The target was ribonuclease P protein component 1 from Halococcus.

Target sequence: MAPTAETVARHELRGLQTRVAAASNGSLVGIEGSVVSESENTLVVEQGERTKRVPKAGATFEFALEGEHATVAGERLVAPPARRTETTGDSKWR

Starting minibinder sequence: LKYRLSRRATAALAAFLRREGLSFILYENSDMIVLRIFNEDIDALEVRRRLNEILERVGSDYVAGPPIPDPEGGWNIYFMRRSEAQ

The two are predicted to dock like this:
Amino acid sequence: MAPTAETVARHELRGLQTRVAAASNGSLVGIEGSVVSESENTLVVEQGERTKRVPKAGATFEFALEGEHATVAGERLVAPPARRTETTGDSKWR
Amino acid sequence: LKYRLSRRATAALAAFLRREGLSFILYENSDMIVLRIFNEDIDALEVRRRLNEILERVGSDYVAGPPIPDPEGGWNIYFMRRSEAQ
């Protein structure tokens, strides 16, 4: 099932379109493309023919989804993908 | 999207939220714009006030509504168009 903006922080991020909307390191702002890889502390974004490594902490990420958009504090994304998808509170958030 | 903050507004709000160390997701779809703040022990009314100062400064069409506690902890702040928020 495709992620929604409500669930993006708990979803595997590979394959999503993203843009760095804000970052403490200003040279990272504007990096945009598909997430091709993820580690606990880093997203790897493919921008054209190049890949860019962006620390999750210190950055704010936009994710463009079908009919929706989410802007996420990167600190919310700091975790291994497997652990992040198993977050406590299996509740449907509203 | 019918309900979406401008890129300028989003950047300004994100910079503020980041500077304050807040954990958040700003969610936008065809029906709503909502800021989910995960921090529980914060002055949510002050956050709302600061958001509205920023939105006014950047000339946004939106205003932040009252913070609403989330059952799972933290806060939800819905945004409304200024024309509708009277």
């Amino acid at each position: 099932m495709a992620p929604t903006a409500e669930t993006v922080a708990r979803h595997e991020l590979r394959g999503l379109q993203t843009r760095v909307a804000a970052a403490s390191n200003g040279s990272l702002v504007g990096i945009e493309g598909s997430v091709v890889s993820e580690s606990e502390n880093t997203l790897v974004v493919e921008q054209g023919e190049r890949t860019k490594r962006v620390p999750k902490a210190g950055a704010t990420f936009e994710f463009a989804l079908e009919g929706e958009h989410a802007t996420v504090a990167g600190e919310r994304l700091v975790a291994p993908p497997a652990r992040r998808t198993e977050t406590t509170g299996d509740s449907k958030w509203r | 999207l019918k309900y979406r903050l401008s890129r300028r507004a989003t950047a300004a709000l994100a910079a503020f939220l980041r500077r304050e160390g807040l954990s958040f997701i700003l969610y936008e779809n065809s029906d709503m714009i909502v800021l989910r703040i995960f921090n529980e022990d914060i002055d949510a009314l002050e956050v709302r006030r600061r958001l509205n100062e920023i939105l006014e400064r950047v000339g946004s069409d939106y205003v932040a509504g009252p913070p609403i506690p989330d059952p799972e902890g933290g806060w939800n702040i819905y945004f409304m168009r200024r024309s509708e928020a009277q």

All structures and effects on binding described here were computed, and none was tested by experiment.

## Design 1: S30M

S30, in a binder loop, only grazed target G67. Compared with the starting design, S30M was predicted to preserve affinity. Methionine also just brushed G67, so its extra length apparently found little to hold. The starting design remained the current lead.

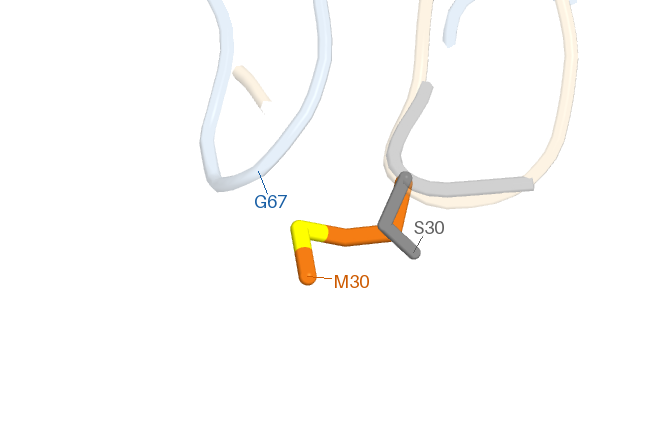
S30M beside target G67, with the old side chain in gray, the new one in orange and target residues in blue. Only one of the repeated predictions is pictured each time, with dashes for its possible hydrogen bonds; the text follows the consensus of the predictions, so the two can differ.

## Design 2: S23P, E28L and F38Y

In the binder's loops, S23 hydrogen-bonded to target R76 and F38 rested against it. E28, in the first strand, bonded to target H69 through both backbone and side chain. Taken as a whole, the S23P, E28L and F38Y variant was expected to bind far less tightly than the current lead. It could not be placed reliably on the target. Lost hydrogen bonds or proline's rigid backbone might have been responsible, but no mutation was isolated.

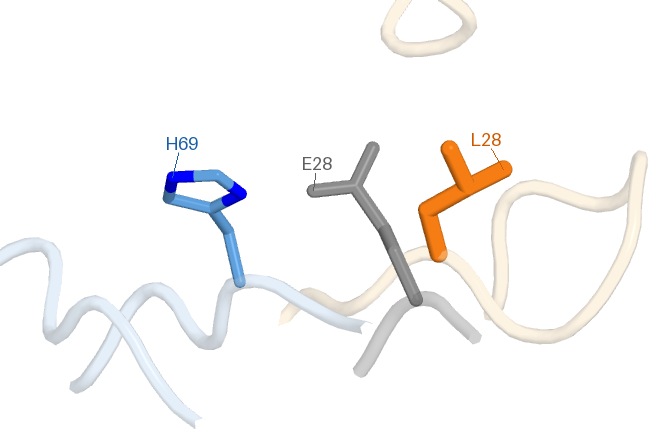
E28L beside target H69.

## Design 3: A14G

A14, in the binder's first helix, lay against target T60. A14G was predicted to be unfavorable for binding, and no dependable bound arrangement emerged. Glycine lacks alanine's methyl group and tends to destabilize helices, so both packing and helix stability may have suffered.

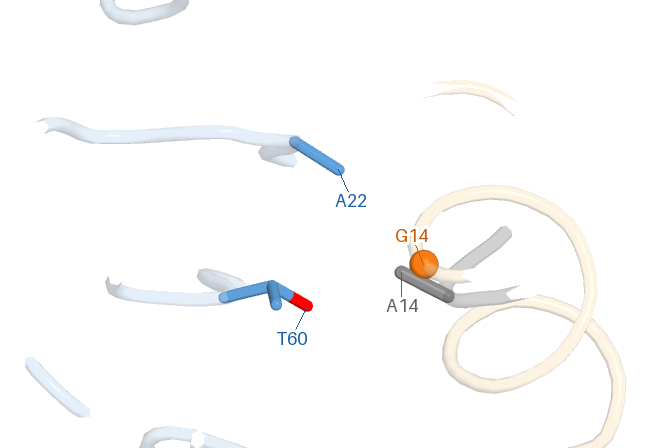
A14G near target A22 and T60.

## Design 4: A14G, L26D and E28D

Binder A14 touched target T60, while strand residues L26 and E28 paired through their backbones with target T71 and H69. L26 also packed against T71. The computed estimate was that A14G, L26D and E28D together greatly weakened binding. The binder's placement was again uncertain. Since A14G alone had cost less, the aspartates probably added damage, perhaps because aspartate suits strands poorly and cannot replace leucine's nonpolar surface.

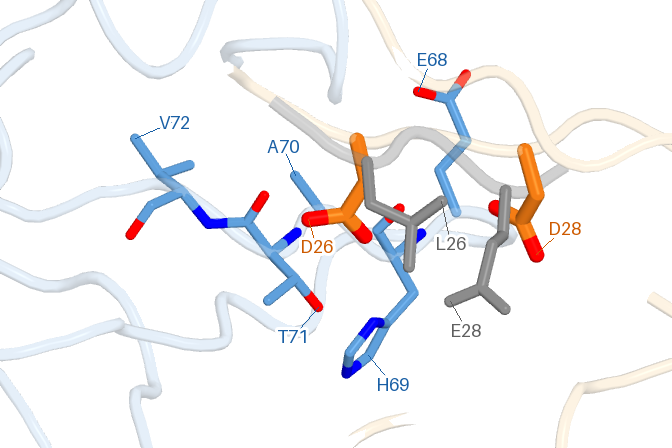
L26D and E28D, laid onto the earlier design's pose, beside target E68 through V72.

## Design 5: R7E

R7, in the binder's first helix, leaned on target R19, bringing positive charges close together. R7E left an equally good binder in the prediction. Glutamate made no lasting target contact, so relief from repulsion may have been offset by lost packing.

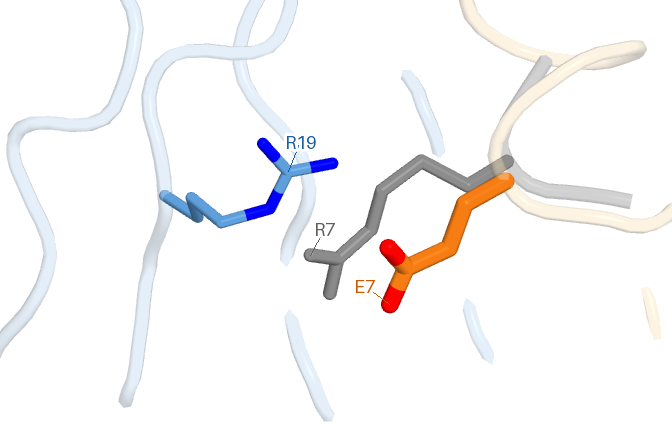
R7E near target R19.

## Design 6: S23D

Binder loop residue S23 hydrogen-bonded to target R76. Compared with the current lead, S23D was predicted to maintain affinity. Aspartate formed a salt bridge with R76, and binder I25 also gained contact with that arginine. Trading one polar interaction for another plausibly brought little net benefit, and the starting design stayed in place.

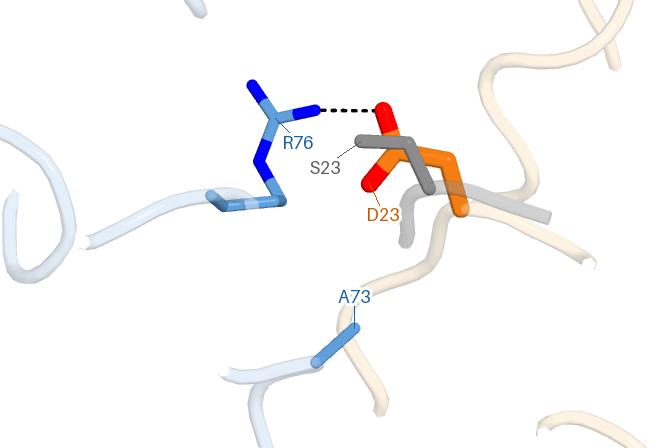
S23D near target A73 and R76.

## Design 7: R18L

R18, in the binder's first helix, lay against target G58 and A59. It also hydrogen-bonded to the target's A59 backbone and T60, and formed a salt bridge with target E75. Taken alone, the R18L variant was expected to bind far more tightly than the current lead, which it replaced.

Leucine settled against target A22, A23 and G58, and binder S23 gained a hydrogen bond to target E75. This patch of alanine and glycine probably suited a nonpolar side chain better. Arginine is costly to strip of water, and its polar contacts may not have repaid that cost.

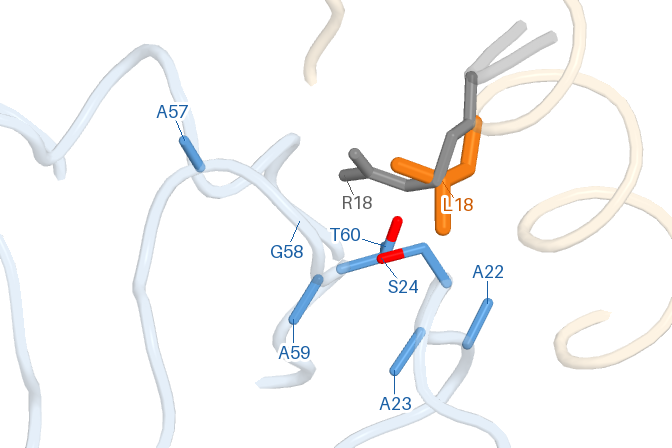
R18L among target A22, A23, G58, A59 and T60.

## Design 8: K2H

Binder loop residue K2 had no persistent contact with the target. K2H was computed to be neutral for binding and was not kept. Histidine found no partner either, which likely explained the indifference.

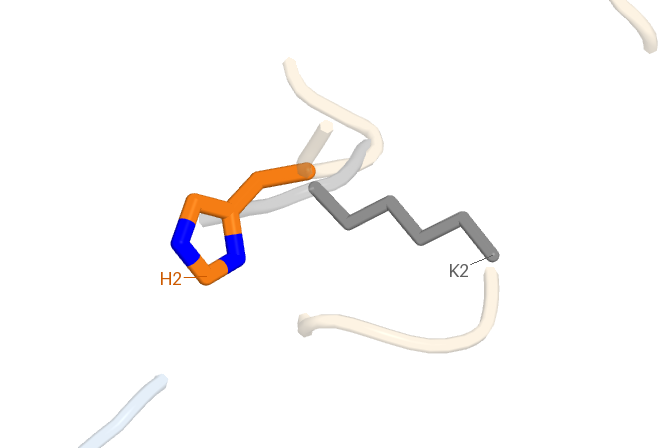
K2H, with no target residue near enough to be drawn.

## Design 9: F38E

The ring of binder loop residue F38 rested on target R76. The prediction was that F38E weakened binding. Glutamate made a salt bridge with R76, but the ring's packing disappeared, as did the hydrogen bond from binder S23 to R76. An aromatic ring can lie favorably against arginine's flat, charged end, and the new charge pair apparently did not cover these losses.

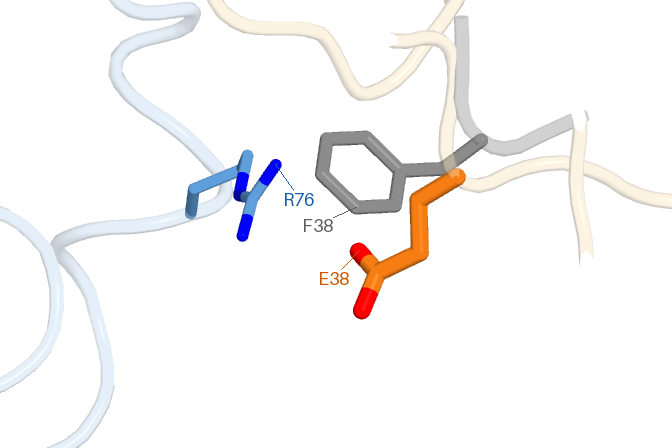
F38E beside target R76.

## Design 10: L1H, R7Q and S23E

At the binder's N-terminus, L1 touched target G67 and E68. Binder R7 lay against target R19, and binder S23 hydrogen-bonded to target E75 and R76. L1H, R7Q and S23E left a far weaker binder, as modeled.

H1 lost steady contact, Q7 still met R19, and E23 exchanged serine's hydrogen bonds for a salt bridge with R76. Lost terminal packing or a new negative charge near target E75 could have contributed, though their effects could not be separated.

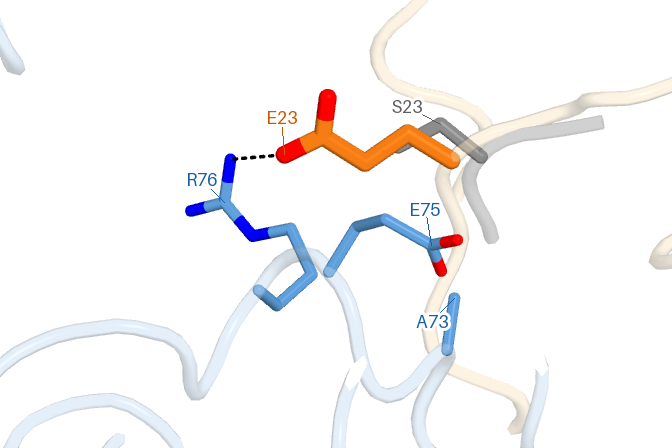
S23E near target A73, E75 and R76.

## Design 11: R7S

Binder R7 still sat against the like-charged target R19. Relative to the current lead, R7S was predicted to preserve affinity, and it was not carried forward. Serine held no steady contact, again suggesting that arginine's packing and repulsion roughly canceled.

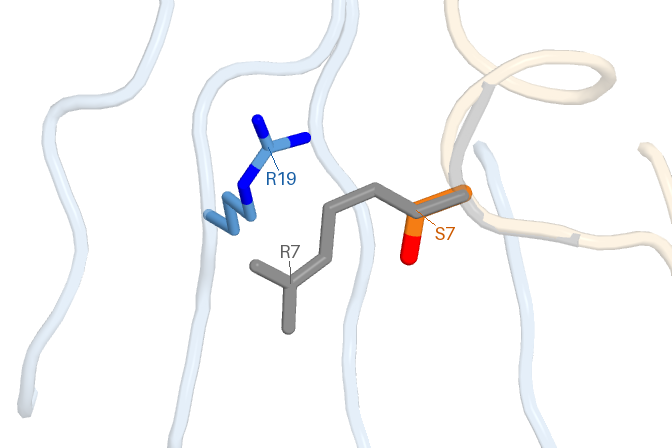
R7S near target R19.

## Design 12: A11V, L18V and L26V

In the binder's first helix, A11 skimmed target A21, and L18 covered target A22, A23 and G58. Binder L26 paired with target T71. The variant combining A11V, L18V and L26V was expected to bind much less tightly than the current lead.

V11 and V26 kept their predecessors' contacts, but V18 only brushed target A22, G58 and T60, and binder F24 lost its packing against T71. Valine's shorter reach at position 18 was a plausible cause, although it was not tested alone.

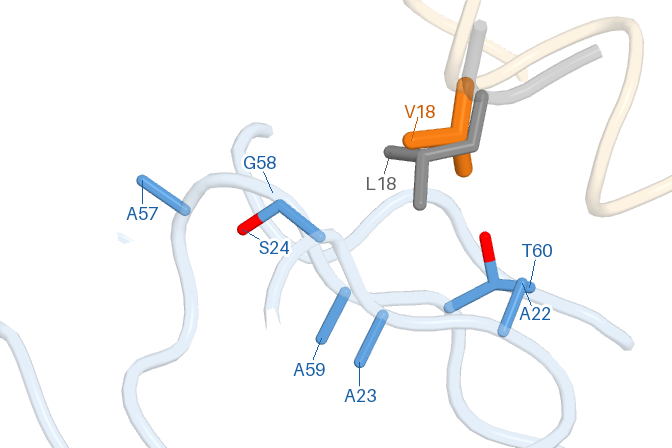
L18V among target A22, A23, G58 and T60.

## Design 13: Y27I

Y27, in the binder's first strand, lay against target A5 and E6. Y27I was predicted to be favorable for binding and joined R18L in the current lead. Isoleucine packed against target A5 and W93, while binder E28 lost its side-chain hydrogen bond to target H69. A compact, nonpolar residue that favors strands may have fitted this spot better than tyrosine.

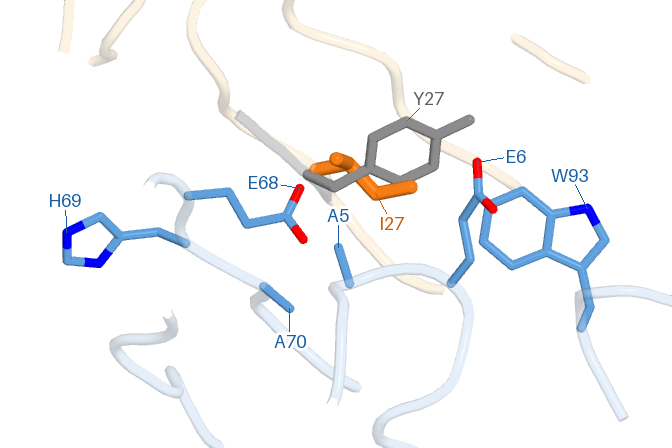
Y27I near target A5, E6 and W93.

## Design 14: A11M, F38Y and E72K

Binder A11 lightly touched target A21. In the binder's loops, F38 lay against target R76 and W93, and E72 hydrogen-bonded to target S91. The modeled estimate was that A11M, F38Y and E72K left binding about unchanged, so none was kept.

M11 grazed target R19, A21 and V29, Y38 retained only R76, and K72 had no stable partner. Binder T10 gained contact with target E62, while binder I25 lost W93. Gains and losses may have balanced.

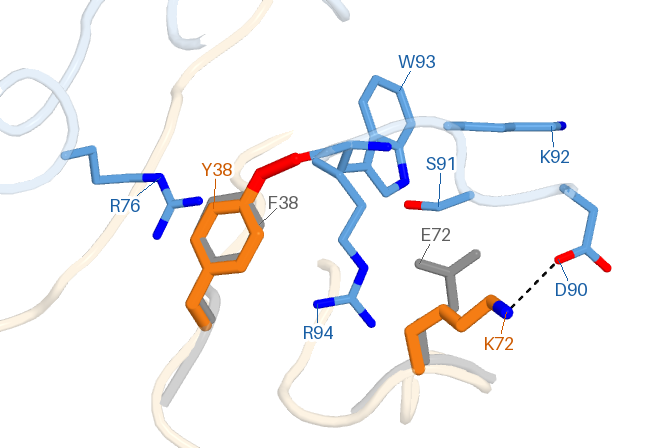
E72K and F38Y near target R76, S91 and W93.

## Design 15: A11N, D31K and V34R

Binder A11 barely reached target A21, and neither D31, in a binder loop, nor V34, in its second strand, engaged the target steadily. A11N, D31K and V34R together gave a binder predicted to be stronger, and all were carried into the current lead.

N11 hydrogen-bonded to target R19 and packed against A21, R34 formed a salt bridge with target E6, and K31 remained unengaged. Binder I25, I27 and R36 lost contact with target W93. The new polar pairs probably outweighed that loss, but no single mutation could be credited.

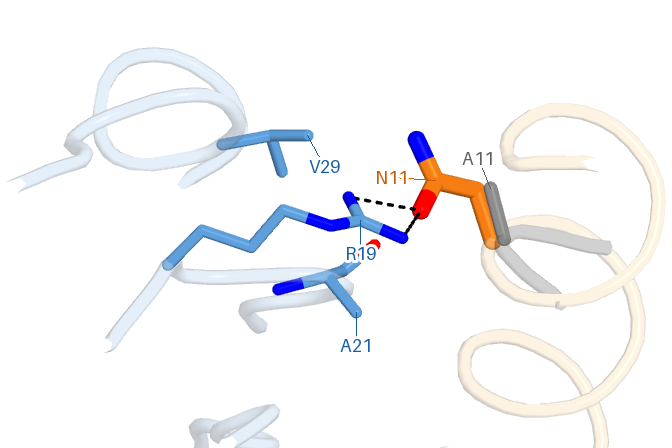
A11N near target R19, A21 and V29.

## Design 16: R7E

Binder R7 now formed a salt bridge with target E32 while still pressing against target R19. On its own, R7E was expected to give binding about as tight as the current lead's, and it was not adopted. Glutamate paired with R19 instead of E32, so one salt bridge probably substituted for another.

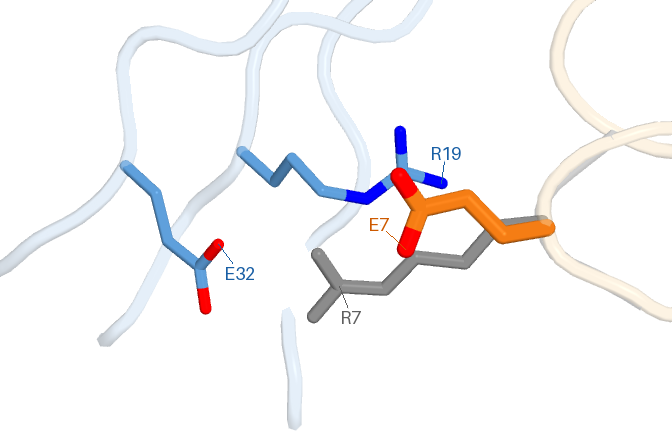
R7E near target R19 and E32.

## What the target wanted from a binder

The best design carried A11N, R18L, Y27I, D31K and V34R, and was predicted to bind far better than the start.

Its sequence: LKYRLSRRATNALAAFLLREGLSFILIENSKMIRLRIFNEDIDALEVRRRLNEILERVGSDYVAGPPIPDPEGGWNIYFMRRSEAQ

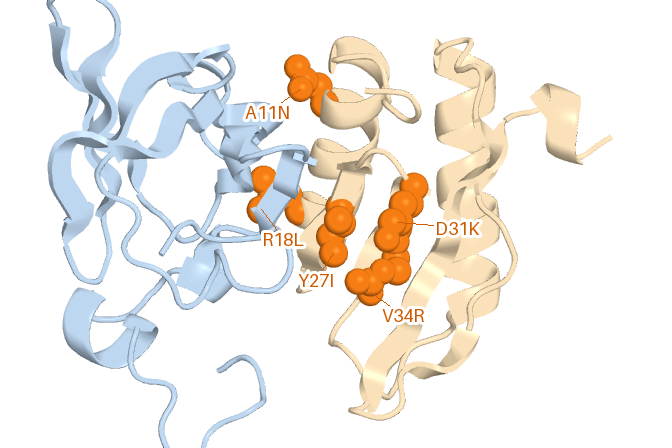
The whole final complex, with the target in pale blue, the binder in pale orange and side chains that differ from the start as orange spheres.

The predictions favored a binder strand paired along the target, with F24, L26 and E28 bonded through their backbones to target A73, T71 and H69. The clearest gains came from nonpolar side chains: leucine at binder position 18, against target A22, A23 and G58, and isoleucine at 27, against target A5. Alanine was preferred to glycine at binder position 14, and an aromatic ring to glutamate at 38, beside target R76. Polar partners for target R19 and E6, supplied by binder N11 and R34, were favored as part of a group, whereas binder positions 2, 7 and 30 tolerated the single changes tried.

The predictions argued against arginine at binder position 18. Less certainly, because these mutations came in combinations, they also argued against shortening L18, replacing L1, or putting proline or aspartate into or just before the pairing strand, although S23D was tolerated. An added salt bridge alone did not improve predicted binding when it displaced an existing interaction.